# Fitting a helical minibinder to a Solemoviridae capsid protein

The target, a capsid protein from an unclassified member of the Solemoviridae: MEQLQREVQSLTDKMKAMHAGGGKKKKNKSGNSKGQTTPNPGITQVKGGKRKNKGKATISNNAGTITLNRKERIMAVEVGNKTGNGMFDIKPSNFTFLKQFSMFDRVKWNKLVLTYRPGVGTTFNGMISYGVLWDFSKSAASRDQISALTPNTTHALWYDGTACPMVLPRQKLQSRPWFTPVDSDAVEQAPGRIFWAADTPDVVAPNKMVVGEFWAEYSVTLTGTGFS

The starting design, an 89-residue minibinder: HLSAEERNELLMKAAKYLVELNNEAEEEFEEQVGEDNAEDAVAAVFEAIEEDGTYDPDSSPAPVDISPELLEAMKEVVRLQKLLAEANQ

Predicted complex (target, then binder):
Amino acid sequence: MEQLQREVQSLTDKMKAMHAGGGKKKKNKSGNSKGQTTPNPGITQVKGGKRKNKGKATISNNAGTITLNRKERIMAVEVGNKTGNGMFDIKPSNFTFLKQFSMFDRVKWNKLVLTYRPGVGTTFNGMISYGVLWDFSKSAASRDQISALTPNTTHALWYDGTACPMVLPRQKLQSRPWFTPVDSDAVEQAPGRIFWAADTPDVVAPNKMVVGEFWAEYSVTLTGTGFS
Amino acid sequence: HLSAEERNELLMKAAKYLVELNNEAEEEFEEQVGEDNAEDAVAAVFEAIEEDGTYDPDSSPAPVDISPELLEAMKEVVRLQKLLAEANQ
């Protein structure tokens, strides 16, 4: 109890010291910044362009809950001898950033948008299929099986998926009012699983290659423990 | 001993500073490994701290230089996360 208060205060002081210390090189952002100059409160500004704040997290508080918004890489598309496949459970422990918030007992997924980014050029042969399976009793390891999922997408490995993001349906993301990341049952931890499969005729054994990656843009609401 | 309200306030403060710490670490690492890889570098440092109590770049497959102040803040966050996990049990 008292140790928790001391640790939070110590971290607060260290973060303030880091901001005040000046040894960190923090360049002023080129472009519009609401924090430095705010001449008119009614004006909506695009902060520094889309690419400059890629991946930065934001947090807001409301009545004992927090809402986090972030874009992060969730999977590398690693392939070997002419093929590859993978799976990703939609739960905080599988997100590099979100897993750090394990002190919260419950998660609500407000938004999840999946985007494929290629790591290969337009002459690279191969196709990738990906989609979401909302039924934990099943799996999908082949492109044919993934084509039966809802949603699903198929395109060339070189295709820039930022032009065609996969927006996951909120009704499925919120099939429960809250998911409980520390529960022992998978269906209570996550609303679904992402599957992908790729055919990569240009990659042959024993070589392995990352040919692309998946990024997730999300908004999640987290809440702490109840009264205890 | 903490009331539910006091506990929630500590959780909110901890979450806020965890967000700020991640953003600071990502900004520091972006110049070294690029925007898209900075998050993985932050995670690798946290994982090393969880396993070894500190960060040794010689043991990392994708090493970063990290300021002493930032490393100490990251160590304190790992310790805080453990305390919060224990308090939830």

The site centres on a hydrophobic patch formed by target I59, I66, F97, F101, M103 and F104. Beside it runs a basic rim that includes target K56, R70, R73 and R117, and the target's N-terminal helix offers a further surface. The binder's first helix crosses the patch, its second meets the rim, and its third lies mainly against the N-terminal helix.

However plausible they look, all structures and binding effects here are computed, not measured. Each trial makes one or more substitutions in the working design, the best so far, and is judged against it.

## The hydrophobic patch and the target's N-terminal helix

What does Q81K do in the binder's third helix? It gives a better predicted binder. Glutamine and lysine both hydrogen-bond to the backbone of target Q100, and some packing is lost elsewhere, so the contacts do not explain the gain. A charged amine may simply be the better partner for a backbone carbonyl. Q81K enters the working design.

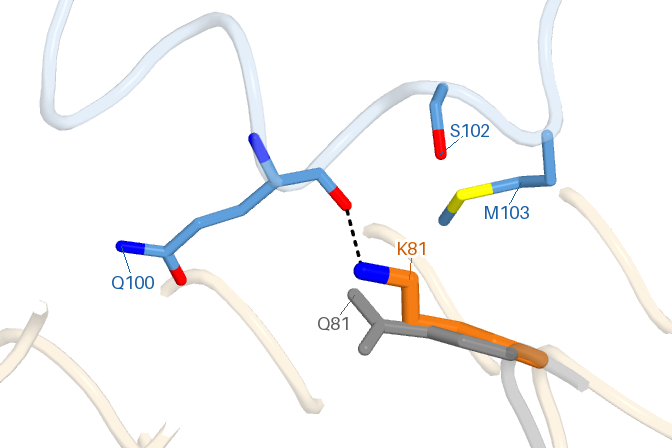
Q81K, with the old side chain in gray, the new one in orange, and target Q100, S102 and M103 in blue. These views use one predicted model apiece and draw its polar contacts as dashes; only those that persist from model to model count as bonds in the text.

How does A15E+V19F+N23L fare in the first helix? It is far inferior by the score, and no reliable bound arrangement emerges. Beforehand, binder A15 sits against target F101 and F104, V19 against target A57, I59 and F101, and N23 hydrogen-bonds to the backbone of target A57. Burying a charge, crowding the patch or losing that bond could each be responsible.

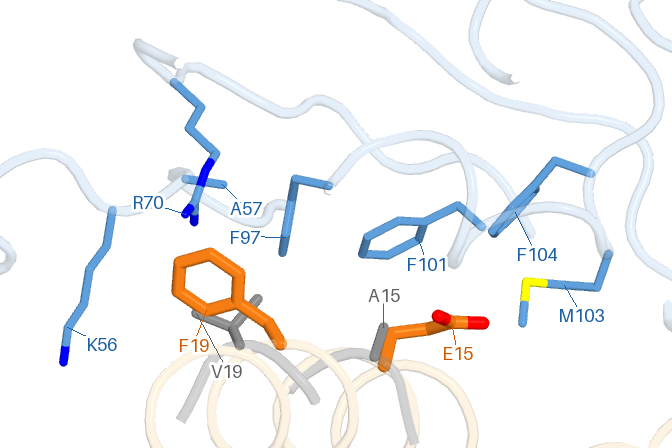
V19F and A15E, with target residues including A57, F97, F101 and F104.

Does Y17L, also in the first helix, make a difference? Predicted binding stays about the same. The tyrosine rests on target L11 and M15, while leucine reaches target V8, L11 and T12. Either seems to suit this largely nonpolar helix face in the present pose, and Y17 stays.

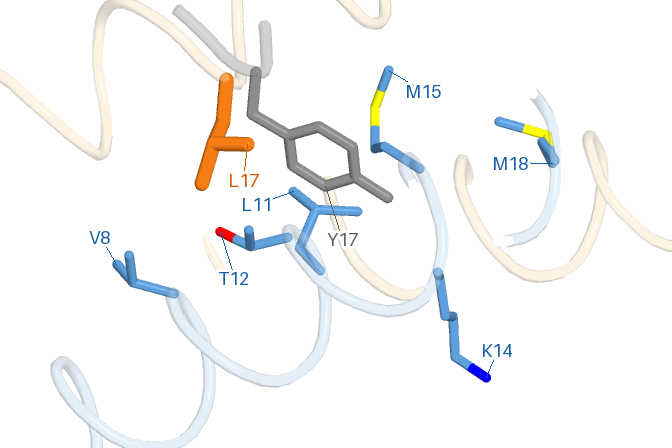
Y17L beside target V8, L11, T12 and M15.

What about reversing a first-helix charge with E20K? The result is level by the score, so E20 remains. The glutamate touches target M15 and hydrogen-bonds to target H19, whereas lysine finds no lasting partner and the binder moves. Those contacts appear dispensable.

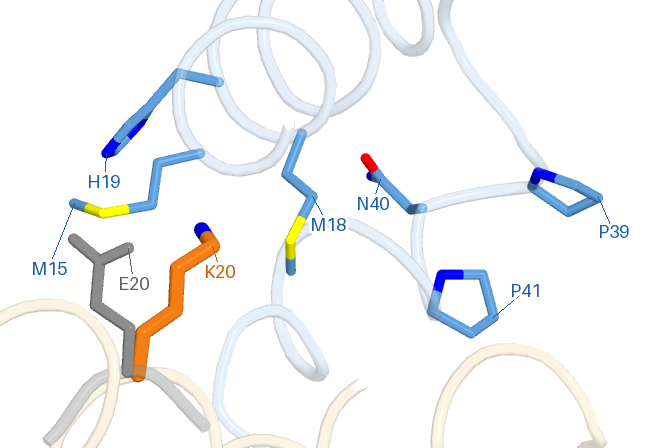
E20K near target M15, M18 and H19.

And L83R, in the third helix? It is neither a better nor a poorer predicted binder, and is not kept. Arginine retains the leucine's packing against target L4 and E7, adding a hydrogen bond to target Q3 and a salt bridge to E7. The cost of pulling these polar groups out of water may cancel the benefit.

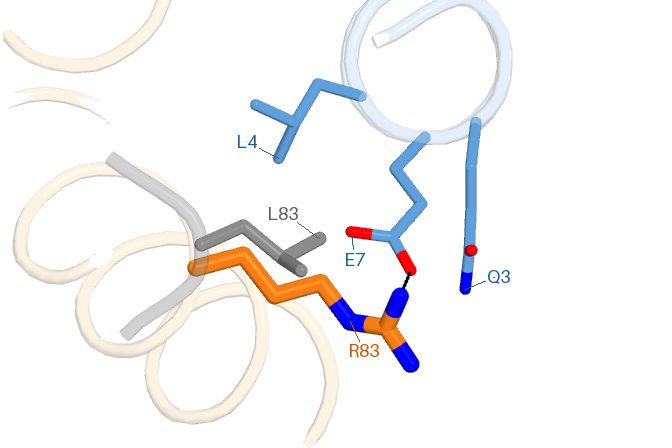
L83R with target Q3, L4 and E7.

## The basic rim and the middle of the first helix

What follows from E26W in the first helix? The variant is superior by the score. A salt bridge to target R70 gives way to tryptophan packing against target G55 and K56, and the binder repositions. A flat ring can lie well against glycine and the hydrocarbon part of lysine, which may outweigh the lost ion pair. W26 is carried forward with K81.

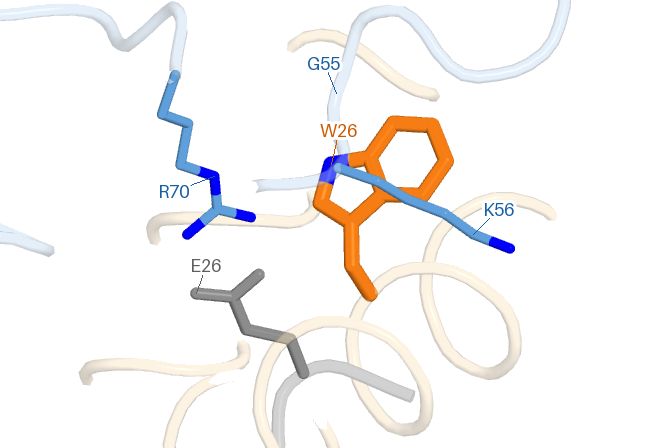
E26W with target G55, K56 and R70.

How does the second helix take E39M? This is a far poorer predicted binder, which cannot be placed on the target with confidence. The glutamate, although close to the like charge of target E72, forms a salt bridge with target R70 and a hydrogen bond to the backbone of target F97. Methionine cannot replace those links, which this design may depend on.

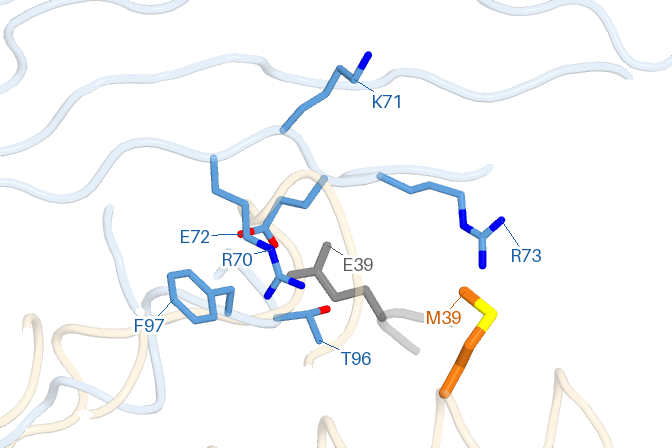
E39M laid onto the earlier design's pose, near target R70, E72, T96 and F97.

What does L21Y do midway along the first helix? It is far inferior by the score. The leucine has no persistent target contact at this stage, and the tyrosine variant yields no trustworthy complex, so the contacts offer no explanation.

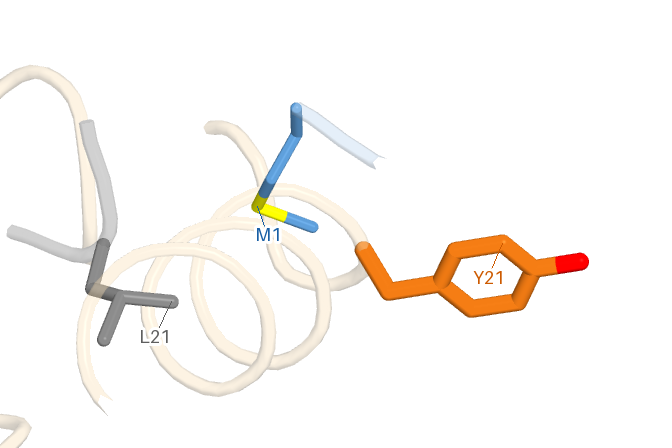
L21Y laid onto the earlier design's pose, with target M1.

What happens with L21Y+W26D+E39M? The combination is a better predicted binder and becomes the working design. In an altered pose, binder Y21 hydrogen-bonds to the backbone of target M1 and leans on target L4. Binder D26 gives up the tryptophan's contact with target G55 but forms salt bridges to target K56 and R70. Binder M39 lies against target R70, E72, T96 and F97, and binder E30 takes over from E27 in pairing with target K56.

Two of these substitutions are very damaging alone, so their effects depend on context. Perhaps D26 supplies the charge partner for target R70, freeing binder position 39 to be nonpolar. W26D is not tested alone, however, and no single substitution can claim the gain.

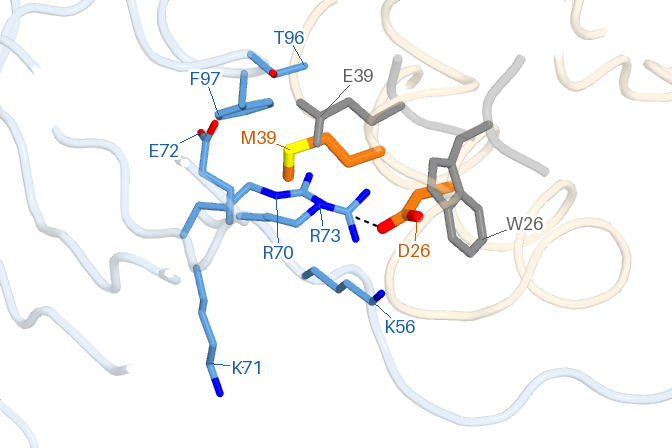
E39M and W26D among target K56, R70, E72, T96 and F97.

## The C-terminal end of the first helix

What is the effect of E30L? It makes a far poorer predicted binder. Leucine loses the glutamate's salt bridge to target K56 and finds no steady contact in return. The binder also moves, separating its D26 from the same lysine. This suggests that the acids around target K56 help hold the pose.

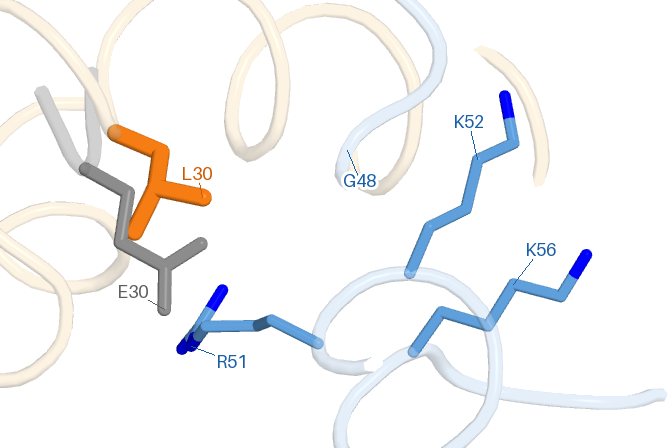
E30L near target R51, K52 and K56.

And the neighbouring substitution, E31A? It is inferior by the score. Neither side chain has a stable target contact, so direct interactions do not account for the drop. Longer-range attraction to this lysine-rich target is one possibility. Both glutamates stay.

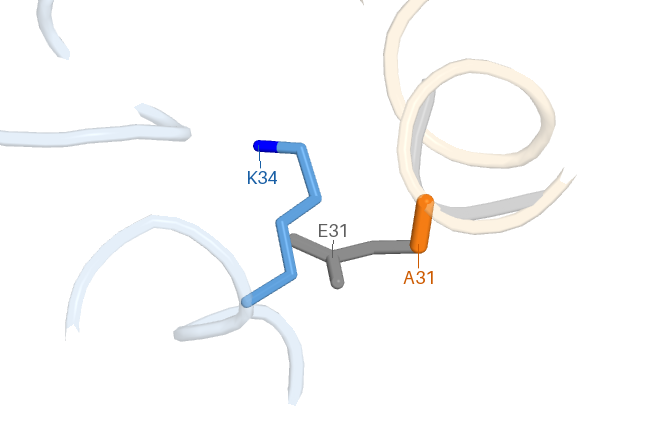
E31A with target K34, the old binder laid onto the new pose.

## The central patch and its borders

How does V19T fare in the first helix? The variant is a poorer predicted binder. Threonine keeps the valine's contacts with target A57 and I59 but loses target F101. The two side chains are similar in shape, so the likely cost is a hydroxyl in nonpolar surroundings.

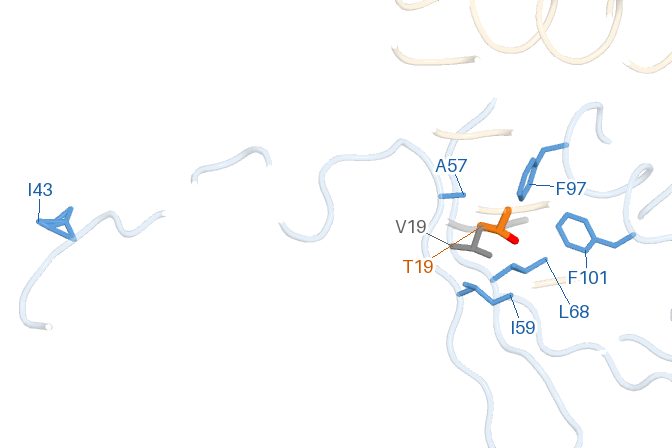
V19T facing target A57, I59 and F101.

What comes of N22Y, one turn along? By the score it is far inferior. Like asparagine, tyrosine touches target F97 and hydrogen-bonds to target Q100, and it adds packing against Q100. Yet the binder is displaced, and its E30 loses target K56. The larger ring may fit only at the expense of contacts elsewhere.

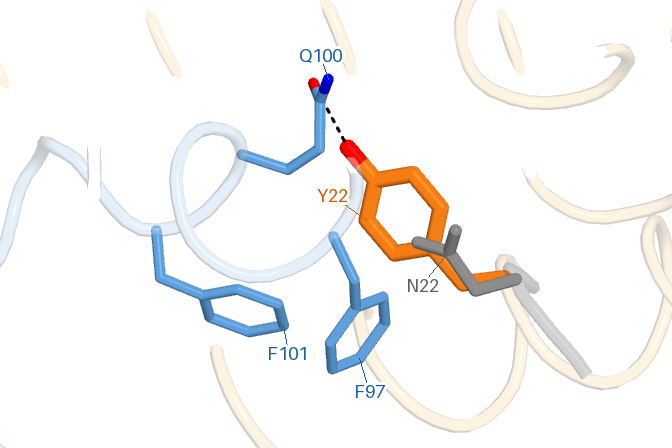
N22Y with target F97, Q100 and F101, the old binder laid onto the new pose.

What does D36W do in the second helix? A far poorer predicted binder results. The aspartate forms a salt bridge with target R117, and its backbone hydrogen-bonds to target R73. Tryptophan removes a close approach between like charges at target E213, but offers only packing against target R73 and W215. As the pose changes, binder D26 and E30 also lose their bridges to target K56. Charge pairing seems to matter more here than bulk.

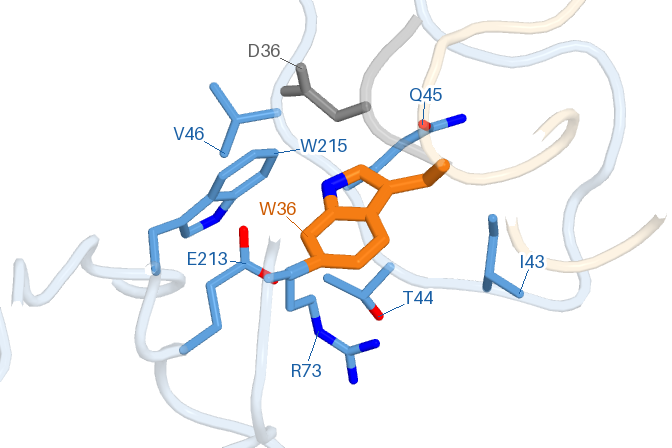
D36W near target R73, E213 and W215, the old binder laid onto the new pose.

## Back along the target's N-terminal helix

How does a different ring, Y21H, compare? It is far inferior by the score. The tyrosine's contacts with target M1 and L4 disappear, and histidine only grazes target M18. In the changed pose, binder M12 loses target N61 and I66, and binder N22 loses its hydrogen bond to target Q100. Histidine may be too short and polar to stand in for tyrosine.

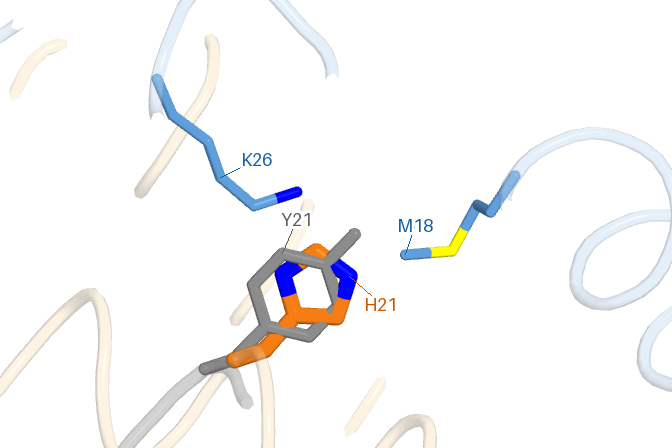
Y21H with target M18 and K26, the old binder laid onto the new pose.

What about Y17M+E30T+L80A, spanning the first and third helices? This is a poorer predicted binder. Binder Y17, which by now hydrogen-bonds to the backbone of target Q3 and L4, gives way to a methionine against target M15. Binder T30 cannot form the salt bridge to target K56. Binder A80 rests on target L11, where leucine only brushes the helix. The lost acid echoes E30L, but the pose shifts and the effects cannot be separated.

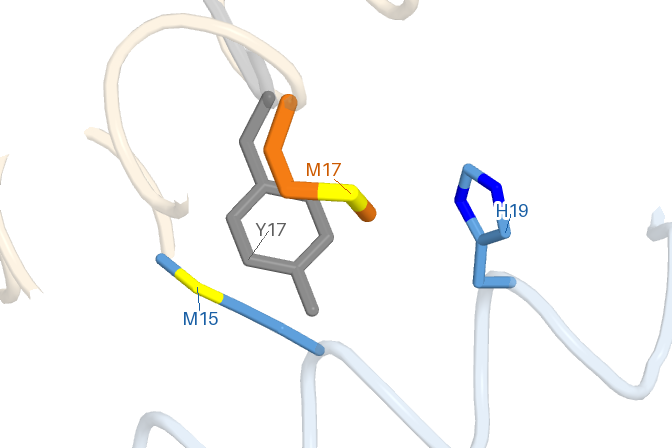
Y17M with target M15 and H19, the old binder laid onto the new pose.

Does E20L in the first helix change anything? Predicted binding is essentially unchanged, and the substitution is not kept. Neither residue holds a target contact in this pose, consistent with the earlier tolerance of lysine here.

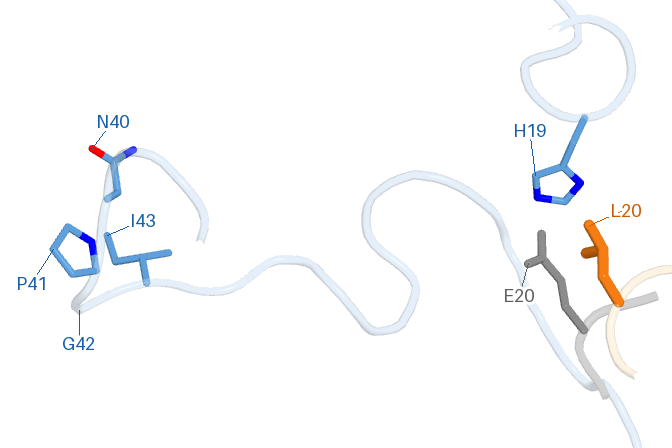
E20L with target H19, N40, P41 and I43.

## The interface as a whole

The best design overall carries L21Y+E26D+E39M+Q81K relative to the start. It is a far better predicted binder than the starting design, with a confidently modelled interface.

Its sequence: HLSAEERNELLMKAAKYLVEYNNEADEEFEEQVGEDNAMDAVAAVFEAIEEDGTYDPDSSPAPVDISPELLEAMKEVVRLKKLLAEANQ

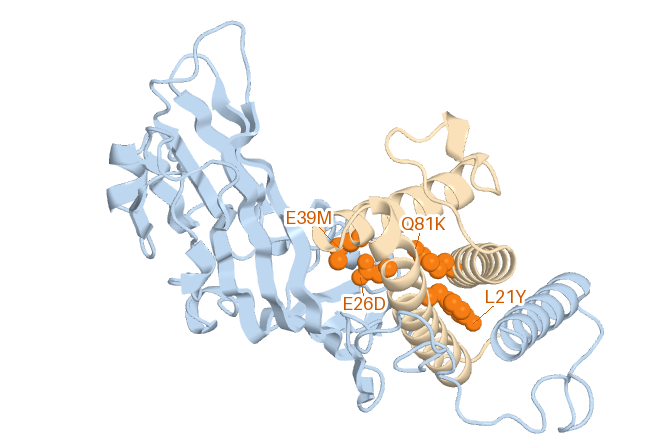
The final complex, with the target in pale blue, the binder in pale orange and side chains that differ from the start as orange spheres.

The predictions favor a nonpolar first-helix face over the hydrophobic patch, supplied by binder L11, M12, A15, L18 and V19. Next to it, the compact polar side chains of binder N22 and N23 make hydrogen bonds, and lysine is preferred to glutamine at binder position 81, against the backbone of target Q100.

Along the basic rim, they favor acids at binder positions 26, 30 and 36, facing target K56, R70 and R117, while binder D40 pairs with target R73. Binder Y21 and M39 are favored in combination with D26, though each does badly alone in the W26 design. Binder position 20 is permissive, and positions 17 and 83 each tolerate a replacement in an earlier pose.

The changes to avoid, by these predictions, are a polar group at binder position 19, a large ring at 22 or 36, histidine at 21, and removal of the acids at 30 and 31.